# A minibinder for a putative cytochrome c

The target was a putative cytochrome c from Acidocella.

Target sequence: MSFQKIASKTALLTLFSLAAFTPGQAACPSGGIYSSAQAQAGMSVYNDKCASCHNADMSGNSGPALAGPKFQAYLQFTKITASQLESFIATQMPADAPGSLTDTQYKDIFAYILSYNHYPAGTADMTNDGLSCLNMLPYPGKAQ

Starting binder: NLEGVMKEAAFGFKQFQMRLAQLENQYVTGSKFSSEEEYQASVKDSAEGFQEFLRELEEEEKQ

Folding the sequences together gives this model.
């Protein structure tokens, strides 16, 4: 019985080490949640698929503003999360062909929108899990 | 221009209505609010935010 008690204590320590320290739970990047390369790719897709309704400067036209004080106020009254906003874009846009782009294209577009609004870039490409790491508020677009 | 402002106001109003429906659903299902006062405070906060959105639209038109 003594050896099994010692082995049980050792096994408990081993299980604690494996379960408690899965790095995926602390995977939020210290920087931004999108790469600059993503945002650059997203600019091309945005100009091709989005700018006719939202303008190249995201000021809005037939579609709403995606940057500036109107966008800030939209974020404030909706309390929309980054995940919710990306999902809305991916399912509802472009308005004439909802959901018609690839998942990669939608993340690239969202990275461009984030970059245009001065949310910080990081080193890794955007993932669905990474979207939960970004708070849309406070709005950073005042910095320039 | 007035047409662009009206379209963006209509979009904002639709989003505000959706937010209010979300808050009501959270209240009736008990999923978020512990009291009617918390619910009414959230409704008020959303309404004030929407008024600020409308003010921003009006300010941009002046420019």
């Amino acid at each position: 019985m003594s050896f099994q008690k010692i082995a049980s204590k050792t096994a408990l320590l081993t299980l604690f080490s494996l379960a408690a320290f899965t790095p995926g739970q602390a995977a939020c990047p210290s920087g931004g949640i999108y790469s600059s390369a993503q945002a650059q790719a997203g600019m091309s897709v945005y100009n091709d698929k989005c700018a006719s309704c939202h303008n190249a400067d995201m000021s809005g036209n037939s579609g709403p503003a995606l940057a500036g004080p109107k966008f800030q106020a939209y974020l404030q009254f909706t309390k929309i999360t980054a995940s919710q906003l990306e999902s809305f874009i991916a399912t509802q846009m472009p308005a004439d062909a909802p959901g018609s782009l690839t998942d990669t294209q939608y993340k690239d577009i969202f990275a461009y929108i984030l970059s245009y609004n001065h949310y910080p870039a990081g080193t890794a490409d955007m993932t669905n899990d990474g979207l939960s790491c970004l708070n849309m508020l406070p709005y950073p677009g005042k910095a320039q | 221009n007035l047409e662009g402002v009206m379209k963006e106001a209509a979009f904002g109003f639709k989003q505000f209505q959706m937010r209010l429906a979300q808050l009501e659903n959270q209240y009736v299902t008990g999923s978020k609010f512990s009291s009617e006062e918390e619910y009414q405070a959230s409704v008020k906060d959303s309404a004030e935010g929407f008024q600020e959105f409308l003010r921003e639209l009006e300010e941009e038109e002046k420019q």

All structures and effects on binding described here were computed, so they are plausible estimates rather than measurements.

## Helix 1 beside the target's Pro64 loop

The first design carried E8I. The binder's Glu8 lay against target Pro64 and Lys70, forming a salt bridge with that lysine and a hydrogen bond to the Ala65 backbone. Given E8I, predicted binding dropped sharply. No reliable pose emerged, but an isoleucine side chain could have supplied neither polar interaction.

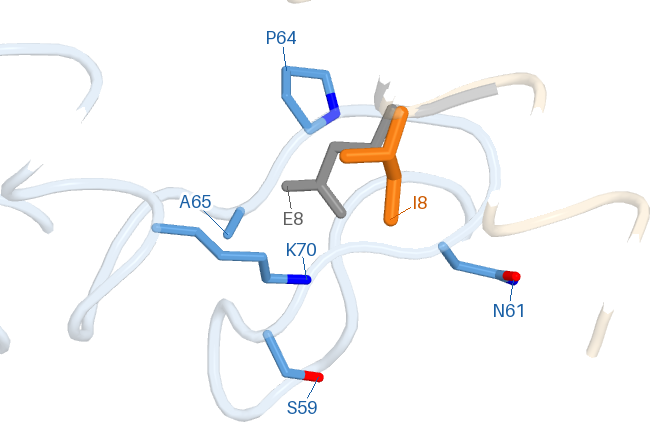
E8I overlaid on the earlier pose, with the old side chain gray, the new one orange, and target residues including Pro64, Ala65 and Lys70 blue. In every panel, a dashed line is a polar contact in that particular model; some don't hold up in repeat predictions, and the text doesn't count them.

E8D shortened the same glutamate, the partner of target Ala65 and Lys70, by one methylene. When it was introduced, the modelled complex was weaker. The binder's placement was uncertain; since the charge was preserved, lost reach was a likely cause.

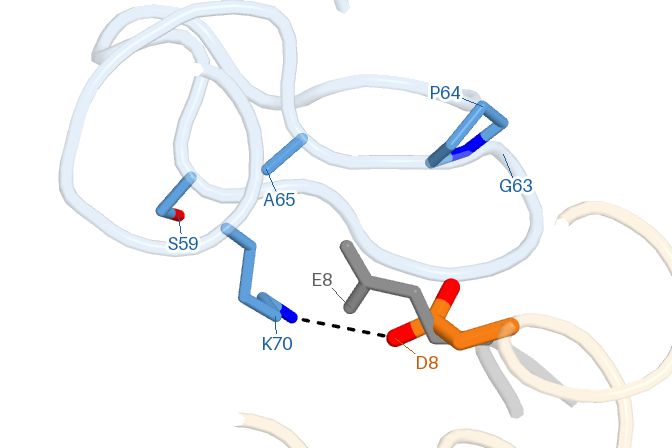
E8D with target Pro64, Ala65 and Lys70.

F11Q replaced the binder's Phe11, which rested on target Pro64 and Tyr74. For this variant, predicted affinity fell far below that of the incumbent, the best design so far. Its contacts could not be assigned, but a flexible amide was probably a poor match for those rings.

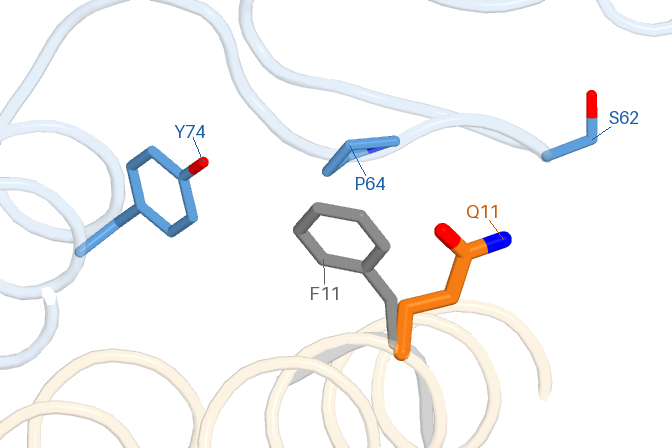
F11Q overlaid on the earlier pose, beside target Ser62, Pro64 and Tyr74.

E8W put an indole where the binder's glutamate had linked the target's loop to Lys70. This variant was expected to bind much more weakly than the incumbent. It had no dependable pose, and tryptophan may have been too bulky to reproduce that polar link.

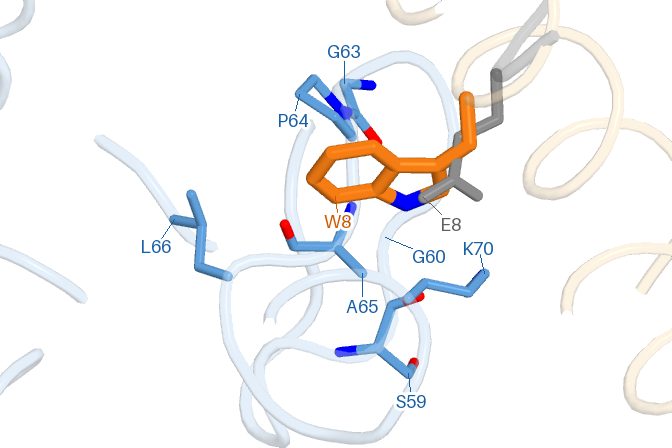
E8W overlaid on the earlier pose, near target Gly60, Pro64, Ala65 and Lys70.

## Helix 2 along the target's Lys70 helix

L57W enlarged the binder's Leu57, which touched target Lys70. Relative to the incumbent, it made the computed interaction much weaker. The geometry was unresolved, although a space that suited leucine might not have accommodated a broad, rigid ring.

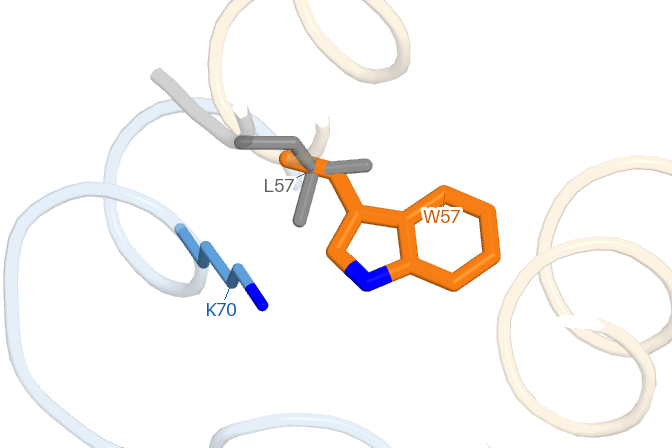
L57W beside target Lys70.

E52Y altered the binder's Glu52, which only grazed target Ala73. Predicted affinity decreased relative to the incumbent. No trustworthy pose was obtained, and the marginal original contact did not explain the loss.

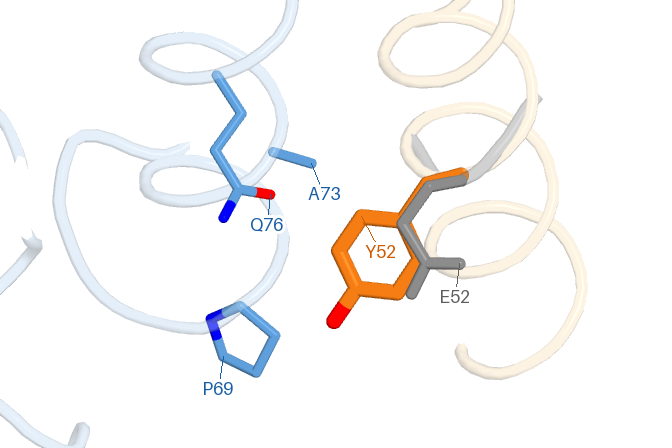
E52Y with target Pro69, Ala73 and Gln76.

E56D trimmed the binder's Glu56, which lay across target Pro69 and Lys70. Given this substitution, modelled binding dropped steeply. The new contacts were uncertain, but aspartate kept the charge, suggesting that the longer carbon chain had mattered for packing. The starting design remained the incumbent.

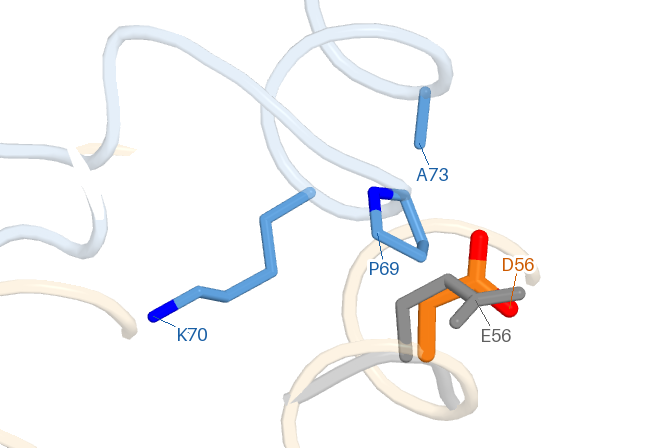
E56D overlaid on the earlier pose, beside target Pro69, Lys70 and Ala73.

## The target's loop and nearby aromatic rings

E8Q exchanged the binder's carboxylate, which bonded to target Lys70 and the Ala65 backbone, for an amide of similar length. With it, the predicted complex was much tighter, and this design became the incumbent.

Gln8 lay against target Gly60 and Pro64 and hydrogen-bonded to Lys70 and the Asn61 backbone. Elsewhere, binder Lys7 gained contact with target Ser62, and binder Phe11 with target Phe88. An amide can both donate and accept hydrogen bonds and is less costly to bury than a charge, which probably suited a site between backbone groups and a lysine.

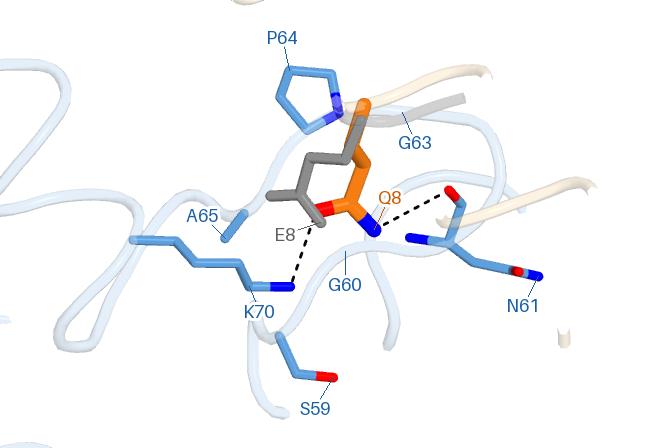
E8Q with target Gly60, Asn61, Pro64 and Lys70.

F11D placed an acid where the binder's phenylalanine now met target Pro64, Tyr74 and Phe88. Computed affinity fell far below the incumbent's. The binder could not be placed reliably. As with glutamine at this position, the likely problem was the loss of a large nonpolar surface, perhaps compounded here by burying a charge.

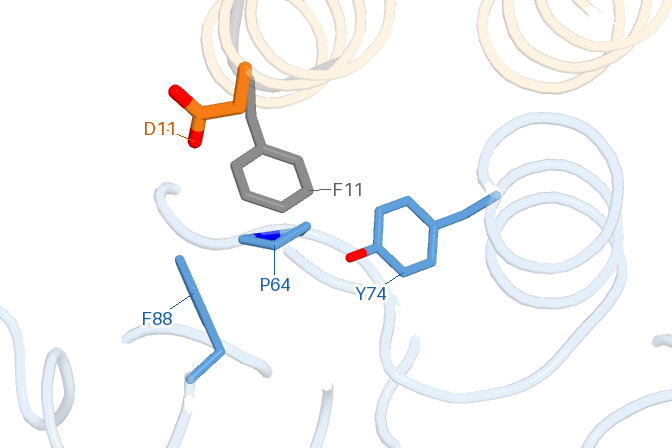
F11D overlaid on the earlier pose, among target Pro64, Tyr74 and Phe88.

F53Y added a hydroxyl to the binder's Phe53, which sat on helix 2 against target Lys70, Ala73, Tyr74 and Phe77. The variant was expected to bind more tightly than the incumbent, and the substitution was carried forward. Tyr53 touched the same residues, so the ring's packing was preserved, but the contacts did not account for the gain.

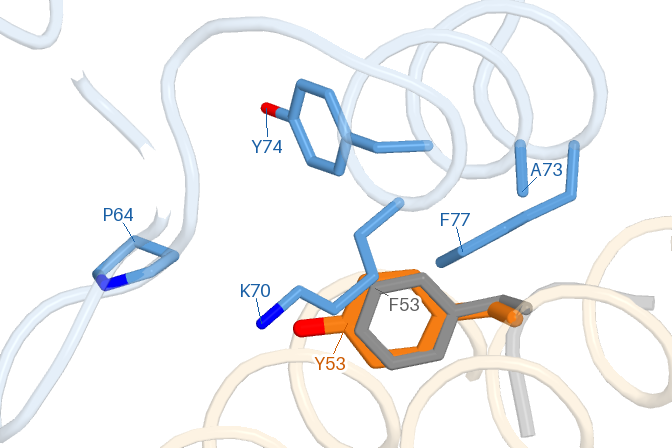
F53Y with target Lys70, Ala73, Tyr74 and Phe77.

Q15F changed the binder's Gln15, on helix 1, which contacted target Tyr74 and Phe77 and, in the incumbent, hydrogen-bonded to Tyr74. Predicted affinity decreased greatly. Phe15 still touched both rings and also reached target Phe88, but the hydrogen bond was gone. Extra aromatic contact apparently could not make up for the lost polar partner or the added bulk.

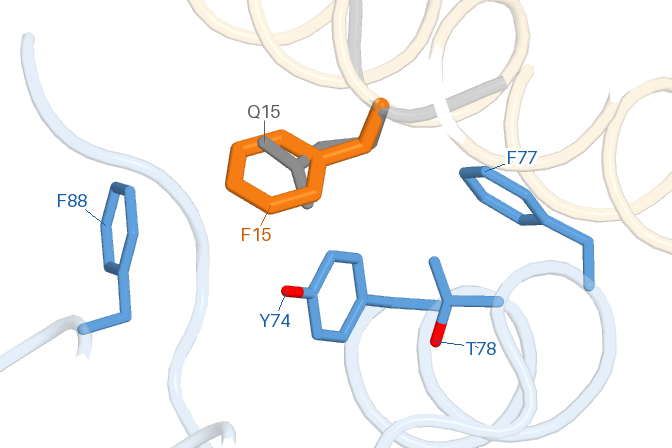
Q15F with target Tyr74, Phe77 and Phe88.

Q8H replaced the binder's glutamine, which touched target Pro64 and bonded to Lys70 and the Asn61 backbone. Given histidine, computed binding dropped sharply. No convincing pose resulted. Histidine can also donate and accept hydrogen bonds, so the loss suggested that glutamine's reach and flexibility mattered as well as its polarity.

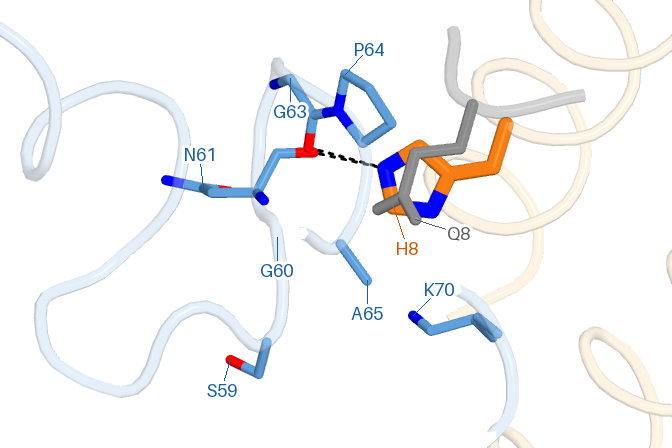
Q8H with target Asn61, Pro64 and Lys70.

## Helix 2 around the target's Phe77

F50N removed the ring of the binder's Phe50, which leaned on target Phe77. When it was introduced, the modelled complex was far weaker. Its arrangement was uncertain. A small, polar asparagine probably could not cover Phe77, and may also have supported the binder's own helix less well.

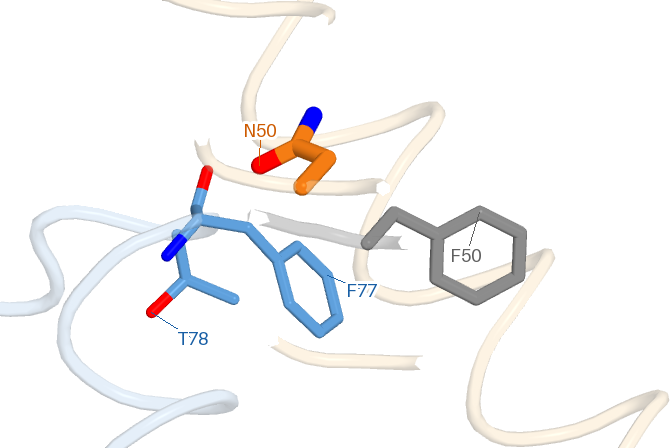
F50N overlaid on the earlier pose, beside target Phe77 and Thr78.

G49A added a methyl group to the binder's Gly49, which only brushed target Ala73 and Phe77. Predicted affinity rose, making E8Q+G49A+F53Y the incumbent. Ala49 settled against target Gln76 and Phe77. The methyl plausibly filled a small gap, and alanine's greater preference for helices may have helped too.

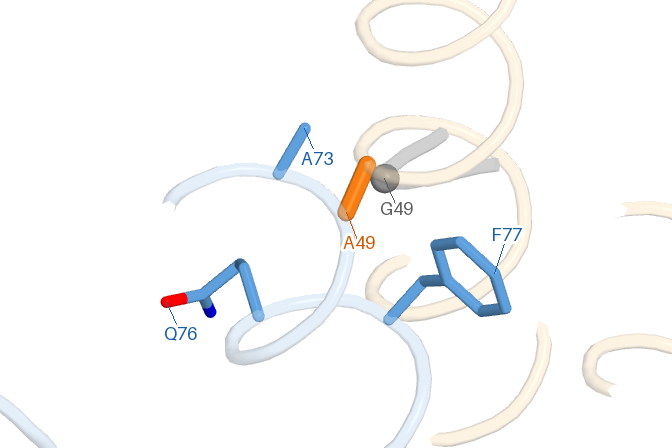
G49A with target Ala73, Gln76 and Phe77.

## Both helices around the target's Lys70

Q8F put a phenyl ring where the binder's glutamine contacted target Gly60 and Pro64 and bonded to Asn61 and Lys70. This variant was expected to bind far more weakly than the incumbent. It lacked a reliable pose, but the result was consistent with a need for side-chain hydrogen bonds that phenylalanine could not meet.

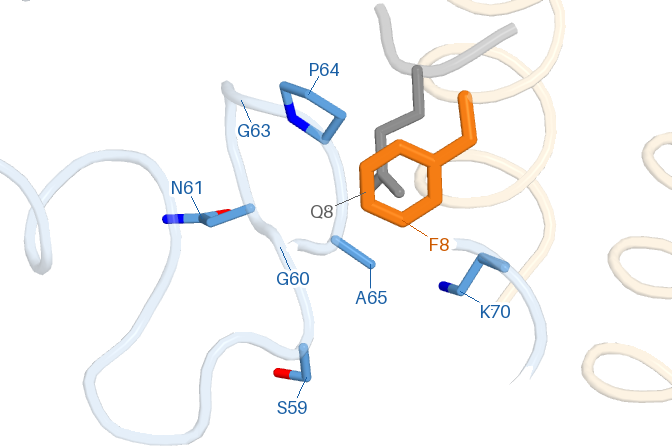
Q8F with target Gly60, Asn61, Pro64 and Lys70.

E56L made the binder's side chain over target Pro69 and Lys70 nonpolar. Relative to the incumbent, it made the predicted interaction stronger, and it was kept. Leu56 retained the same neighbors. Together with the aspartate result, this suggested that the position rewarded hydrocarbon against the proline ring and the lysine's carbon chain, even with a positive charge nearby.

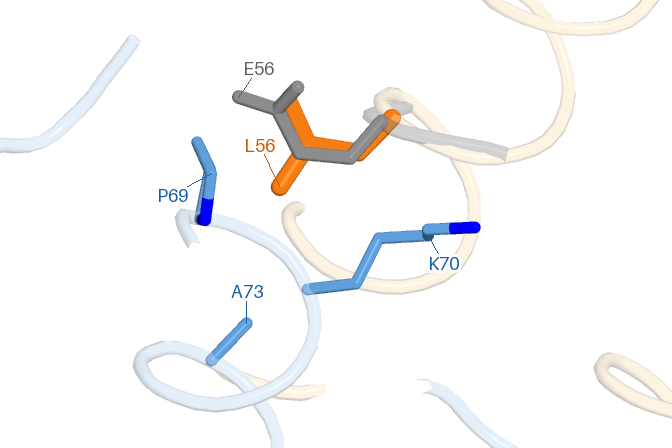
E56L with target Pro69, Lys70 and Ala73.

## The whole interface

The best design overall was E8Q+G49A+F53Y+E56L. It was predicted to bind far better than the start, and its interface was modelled with confidence.

Final binder: NLEGVMKQAAFGFKQFQMRLAQLENQYVTGSKFSSEEEYQASVKDSAEAFQEYLRLLEEEEKQ

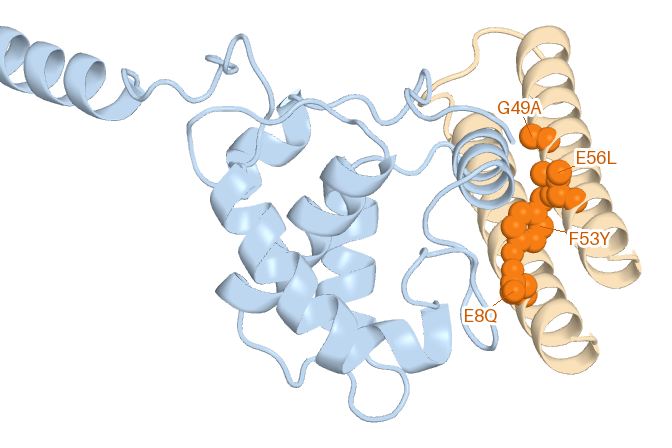
The final complex, with the target pale blue, the binder pale orange, and the side chains of E8Q+G49A+F53Y+E56L as orange spheres.

On binder helix 1, the predictions favored glutamine at position 8 to link the target's loop backbone to Lys70, phenylalanine at 11 against target Pro64, Tyr74 and Phe88, and glutamine at 15 to hydrogen-bond to target Tyr74. On helix 2, they favored alanine at 49, phenylalanine at 50 and tyrosine at 53 around target Phe77, with leucines at 56 and 57 against target Lys70. Salt bridges from binder Asp45 to target Lys79 and from binder Glu60 to target Lys70 flanked this packing, although neither was tested by substitution.

The predictions disfavored acids, isoleucine and rings at binder position 8, polar replacements for the rings at 11 and 50, a shorter acid at 56, and the aromatic residues tried at 15, 52 and 57. Overall, they favored amides at the hydrogen-bonding positions 8 and 15, and nonpolar surface of the right size over the target's prolines, aromatic rings and Lys70 carbon chain.